The target was the chromosomal replication initiator DnaA C-terminal domain-containing protein from Citromicrobium.

Target sequence: MNAVAPVLIGPQVDQSDPPAETAEAIAFVDFALSYVMQETRVSRTEMESRRRTPHLVNARAMFVWLVKHLRPGISYPAIGRWIGDRDHKGLINLQTRAAHLRASDPEFKRASDAFVQACRCAMEVPYACD

Starting binder: MSREKFKEILRKFAELAKKRGPESAIAALRILNKFKDEIDEATDDELEEIKEKLEQYLDKAAAAFKFYLMQRRKRKAQRQ

Predicted complex (target, then binder):
Amino acid sequence: MNAVAPVLIGPQVDQSDPPAETAEAIAFVDFALSYVMQETRVSRTEMESRRRTPHLVNARAMFVWLVKHLRPGISYPAIGRWIGDRDHKGLINLQTRAAHLRASDPEFKRASDAFVQACRCAMEVPYACD
Amino acid sequence: MSREKFKEILRKFAELAKKRGPESAIAALRILNKFKDEIDEATDDELEEIKEKLEQYLDKAAAAFKFYLMQRRKRKAQRQ
């Protein structure tokens, strides 16, 4: 009965006292998700849902792209756990969709660029992003 | 940090909360970036007060502040 972790939607149990690098990655992913939800007006529940309306798919695409662009070492399974345990191919499709949207949708490009720029300014004193 | 600078930082967050924009998390991060030198020298009590004010004023800015504190922690660990 108590062998299954209930409704853990993100890194909750192992995150109370993680190593510094893991804690930084979790804080980054949480911030990226928070930004996307605010920017697109999509709730956490909607991000995690299985609905595939274009608005929701575009929000998920932005989230996946931001994480992979700024922290490429975070695995697709780890990213997927933040938005409802999507499979690897679904996440790669979202990454591809985001690349297309950045080329074709000026608001999508502006919003994603704004997050990248703000995060780079907060990182190492000299800009350290590749 | 000086009491005047600390009050200035808190005032800017209060001003941001009054305008309430969809980009408040990034705007909060930009304020933190602007005062990086002062915040790097902030005491734990000052950081906790900033955190409390952000949670009071801007529900989404807390994530930005937590991210910023992790970057501050990394920078300090690398300066040895």

All structures and binding changes described here were computed, not measured.

The first candidate changed binder alanine 63 to valine and alanine 64 to proline; both alanines lay against target Phe31. It was predicted to bind far worse than the starting design. No reliable complex emerged, possibly because proline at 64 distorted the helix facing Phe31.

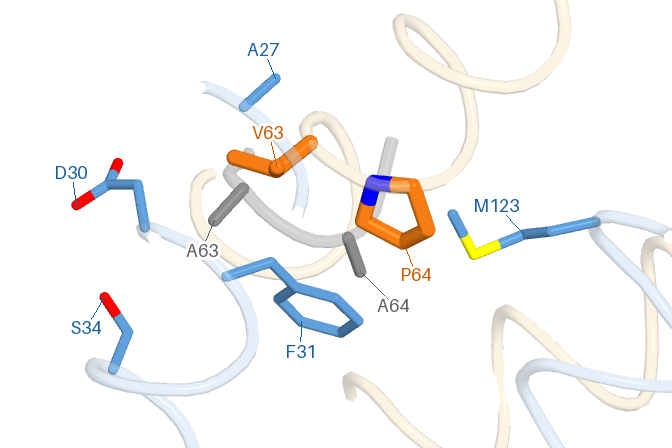
Alanine 63 to valine and alanine 64 to proline near target Phe31, with old side chains gray, new ones orange and target residues blue. Here and below, any dashes link polar atoms that lie close in one sampled model; some don't hold up in repeat predictions, and the text doesn't count them.

The second candidate changed lysine 60 to asparagine and glutamine 71 to leucine. The lysine had touched target Gln38, while the glutamine hydrogen-bonded to target Glu24 and touched Ala122 and Met123. Predicted binding was far better, and both changes were kept. The new residues had the same neighbours, without the Glu24 hydrogen bond. Leucine may have suited the nonpolar Ala122 and Met123, although neither change was tested alone.

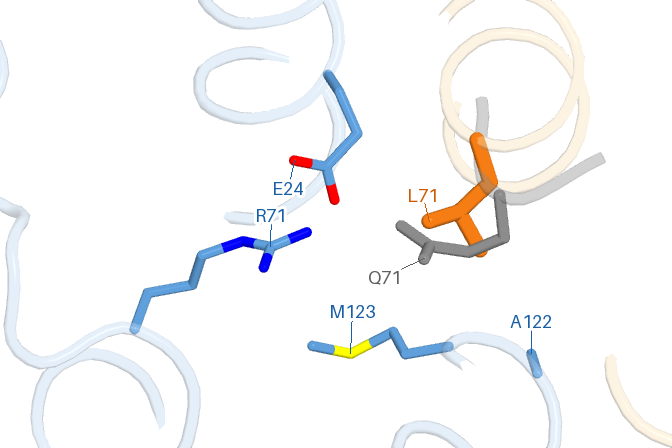
Glutamine 71 to leucine near target Glu24, Ala122 and Met123.

Next came glutamate 23 to glutamine and asparagine 33 to alanine. The glutamate had formed a salt bridge with target Arg110, and the asparagine a hydrogen bond to the backbone of target Cys121. This candidate was predicted to bind far worse than the best design so far. Both polar links disappeared, plausibly explaining the decline, though Ala33 still touched target Ala122.

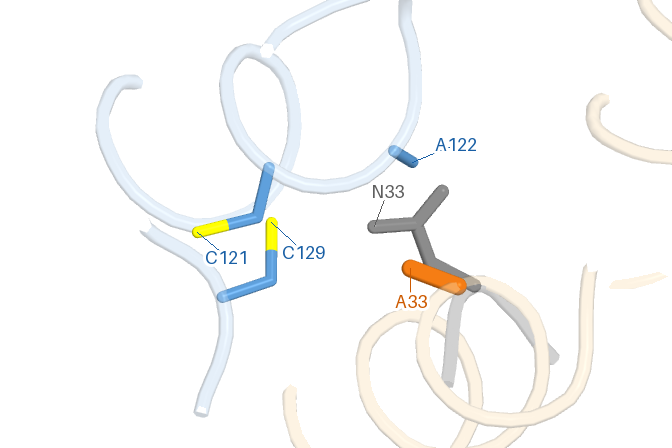
Asparagine 33 to alanine beside target Cys121 and Ala122.

The fourth candidate changed leucine 71 to methionine and arginine 75 to glutamine. The leucine had contacted target Glu24, Ala122 and Met123; the arginine only grazed Ala122. Binding was predicted to be far worse. Gln75 hydrogen-bonded to the target's Met123 backbone, but Met71 lost Glu24 and binder Phe67 lost Met123, suggesting looser packing.

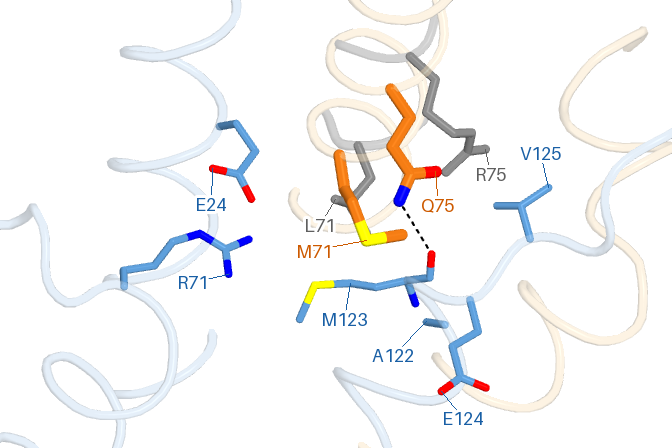
Leucine 71 to methionine and arginine 75 to glutamine near target Glu24 and Met123.

Changing alanine 64 to glutamate and arginine 75 to lysine altered residues that touched target Phe31 and brushed Ala122, respectively. The pair was predicted to bind far worse and could not be placed reliably. A charged carboxylate pressed against the aromatic ring was a likely cause.

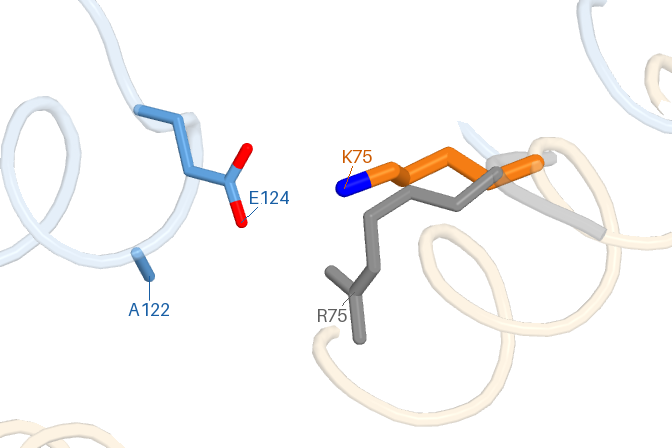
Arginine 75 to lysine, overlaid on the earlier pose, near target Ala122 and Glu124.

The sixth candidate changed phenylalanine 67 to methionine and leucine 71 to isoleucine. The phenylalanine had nestled among target Ala27, Phe28, Phe31 and Met123, the last shared with the leucine. Predicted binding was far worse, with no dependable arrangement of the chains. Losing the ring or adding a beta-branched residue may have spoiled the hydrophobic fit.

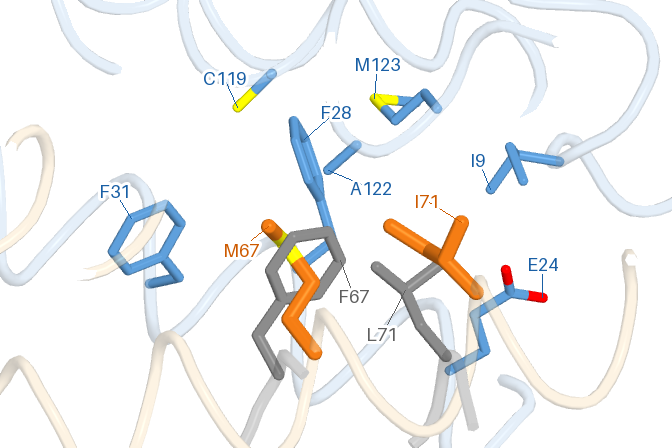
Phenylalanine 67 to methionine and leucine 71 to isoleucine near target Phe28, Phe31 and Met123.

Glutamate 23 to isoleucine and asparagine 60 to tyrosine replaced the partners of target Arg110 and Gln38, respectively. The result was predicted to bind far worse. Tyr60 still met Gln38, while Ile23 lost the salt bridge and only skimmed target Tyr35, Gln38 and Glu39. These more hydrophobic residues perhaps suited this polar region poorly.

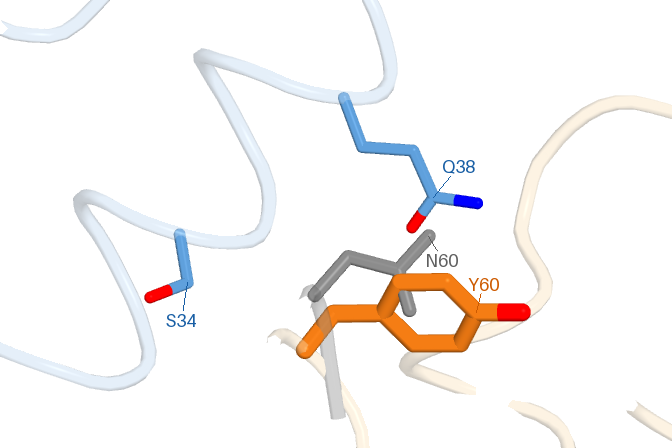
Asparagine 60 to tyrosine near target Ser34 and Gln38, with the old binder overlaid on the new pose.

The eighth candidate changed aspartate 37 to arginine and alanine 63 to proline. Only the alanine had a steady target contact, Phe31. It was predicted to bind better, and both changes were carried forward. Arg37 made no lasting contact, whereas Pro63 touched target Ser34 as well as Phe31, suggesting that its compact ring filled space there.

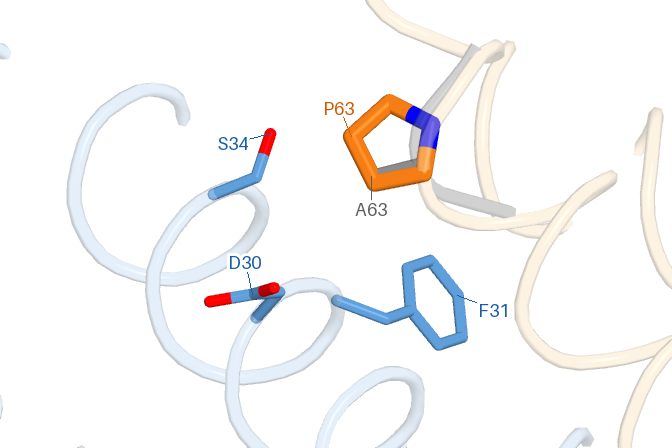
Alanine 63 to proline beside target Phe31 and Ser34.

Alanine 64 to phenylalanine and leucine 71 to tryptophan enlarged residues lying, respectively, on target Phe31 and on Glu24, Ala122 and Met123. Predicted binding became far worse. No convincing complex formed, probably because one or both rings lacked room.

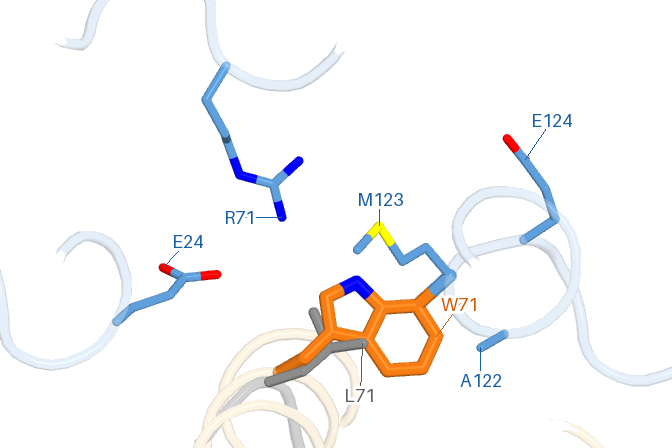
Leucine 71 to tryptophan near target Glu24, Ala122 and Met123.

The tenth candidate changed proline 22 to methionine and lysine 36 to isoleucine. The proline had rested on target Tyr35, Gln38 and Glu39; the lysine had no steady partner. It was predicted to bind far worse. Ile36 reached target Pro126, but Met22 lost Glu39 and binder Asn60 lost a backbone hydrogen bond with Gln38. Proline's rigidity may have helped seat this region.

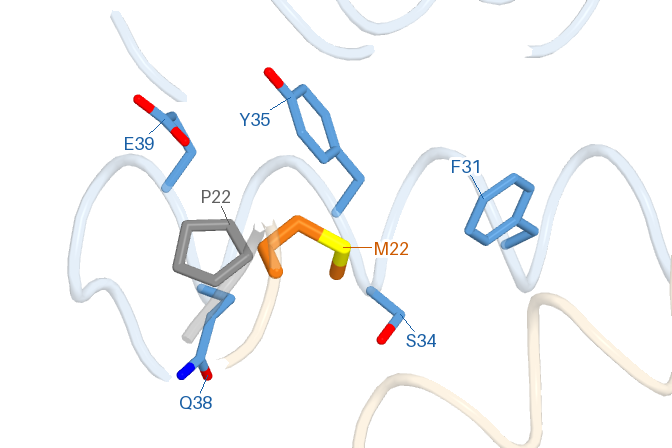
Proline 22 to methionine near target Tyr35, Gln38 and Glu39.

Phenylalanine 67 to asparagine was then paired with arginine 75 to phenylalanine. The old ring had covered the patch around target Phe28 and Phe31, and the arginine by now hydrogen-bonded to the target's Met123 backbone. The prediction was for far worse binding, without a reliable pose. A small polar amide probably could not replace the ring, and Phe75 offered no side-chain hydrogen bond.

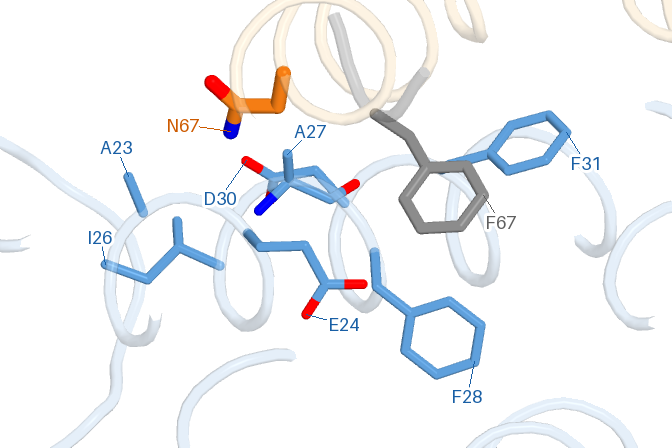
Phenylalanine 67 to asparagine, overlaid on the earlier pose, near target Phe28 and Phe31.

The twelfth candidate changed alanine 64 to serine and methionine 70 to leucine. The alanine had touched target Phe31, and the methionine target Ala23, Glu24 and Ala27. It was predicted to bind far worse. Ser64 retained Phe31, but Leu70 lost Ala27, and the distant salt bridge to target Arg110 vanished. A hydroxyl against the ring, or leucine's shorter reach, may have shifted the binder.

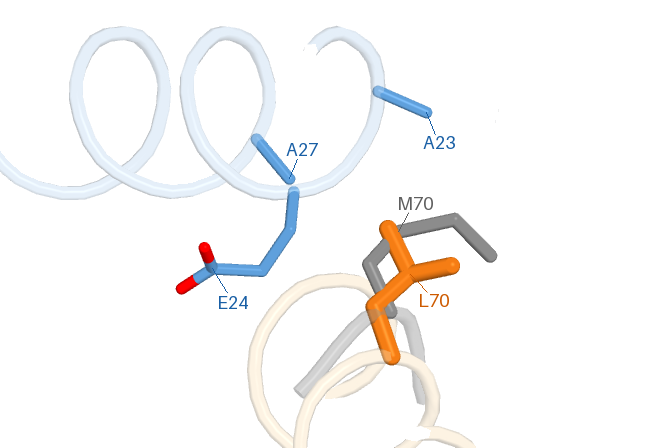
Methionine 70 to leucine beside target Ala23, Glu24 and Ala27.

The next changes were phenylalanine 6 to leucine and lysine 74 to valine. The phenylalanine had no steady target contact; the lysine touched target Glu21 and formed a salt bridge with Glu24, close to target Arg71. Predicted to bind better, this became the best design so far. Leu6 stayed off the interface, and Val74 contacted target Ala20, Glu21 and Glu24. Added packing and relief from repulsion by Arg71 may have outweighed the lost bridge, though Leu6 could also have contributed.

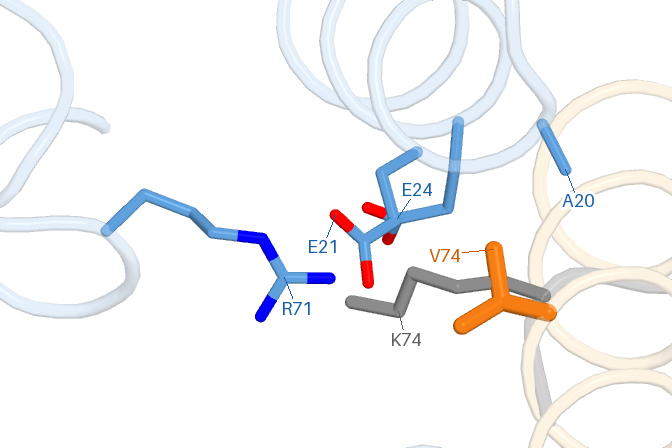
Lysine 74 to valine near target Ala20, Glu21, Glu24 and Arg71.

The fourteenth candidate combined glutamate 23 to glutamine with lysine 36 to alanine. The glutamate had paired with target Arg110 near the like-charged Glu39, and the lysine now touched target Pro126. Predicted binding was about the same, and neither change was kept. Gln23 had no steady partner, while Ala36 met target Tyr127. Lost attraction and lost repulsion at 23 may have cancelled.

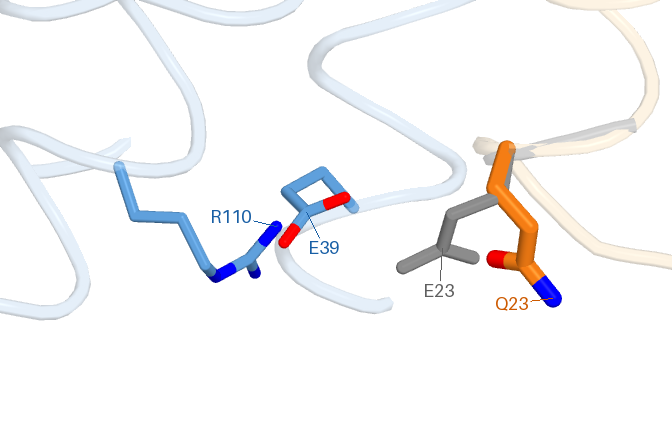
Glutamate 23 to glutamine near target Glu39 and Arg110.

Glutamate 23 to glutamine, again replacing the partner of target Arg110, was also tried with lysine 66 to arginine, where the lysine had grazed target Ala27. Binding was predicted to be essentially unchanged, and the candidate was set aside. Gln23 hydrogen-bonded to target Glu39 and Arg66 formed a salt bridge with target Asp30, perhaps offsetting the lost bridge. This tolerance of glutamine hinted that Ala33 had been the third candidate's costlier change.

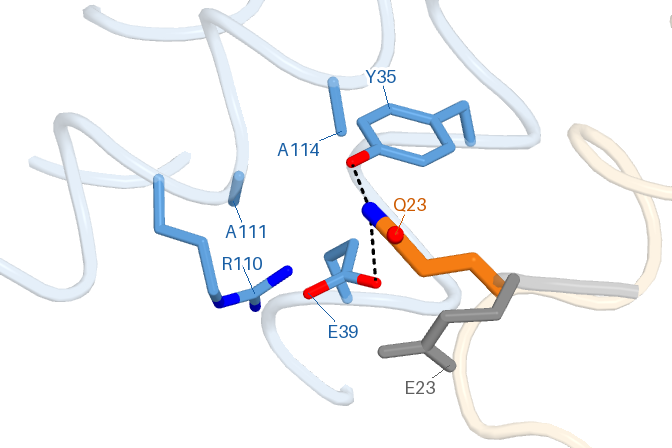
Glutamate 23 to glutamine near target Tyr35, Glu39 and Arg110.

Another candidate changed isoleucine 26 to proline and lysine 36 to alanine. The isoleucine had sat against target Tyr35, Ala114 and Ala118, and the lysine against target Pro126. It was predicted to bind far worse. Pro26 retained only Tyr35, Ala36 had no steady contact, and binder Pro22 lost its packing, suggesting that the new proline disturbed their shared helix.

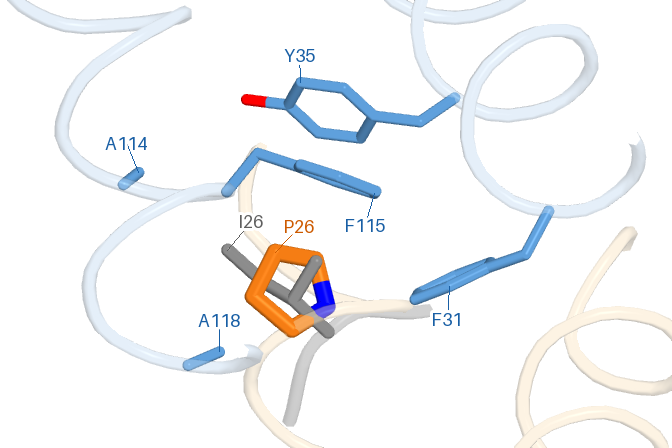
Isoleucine 26 to proline near target Tyr35, Ala114 and Ala118.

The thirteenth candidate was the best overall, carrying Leu6, Arg37, Asn60, Pro63, Leu71 and Val74. It was predicted to bind far better than the starting design, with a confidently modelled interface.

Final binder: MSREKLKEILRKFAELAKKRGPESAIAALRILNKFKREIDEATDDELEEIKEKLEQYLDNAAPAFKFYLMLRRVRKAQRQ

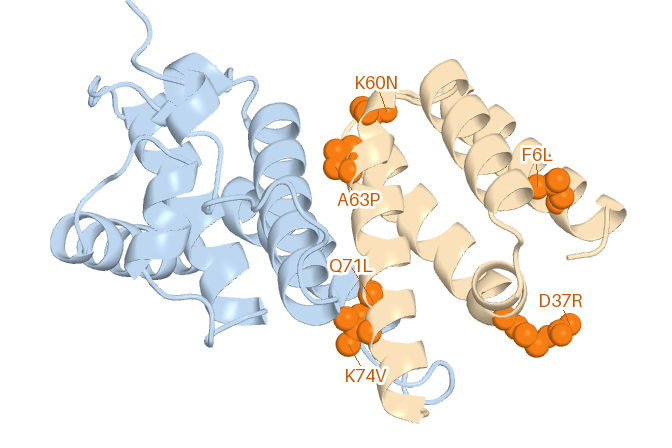
The final complex, with the target pale blue, the binder pale orange and changed side chains as orange spheres.

Although paired changes left individual contributions uncertain, the predictions favored a close, largely hydrophobic fit from two binder helices. One placed aromatic Phe67 against target Phe28, Phe31 and Met123, compact Pro63 and Ala64 against target Phe31, and nonpolar Met70, Leu71 and Val74 alongside. The other set Pro22 and Ile26 against target Tyr35, and Leu29 against target Phe31 and Ala118. Short amides at binder positions 33 and 60 supplied hydrogen bonds to the target's Cys121 backbone and Gln38, while position 23 appeared to accept glutamate or glutamine. The predictions argued against replacing binder Pro22 or Phe67, putting proline at 26 or 64, adding bulk or polarity at 64, and exchanging Leu71 for methionine, isoleucine or tryptophan.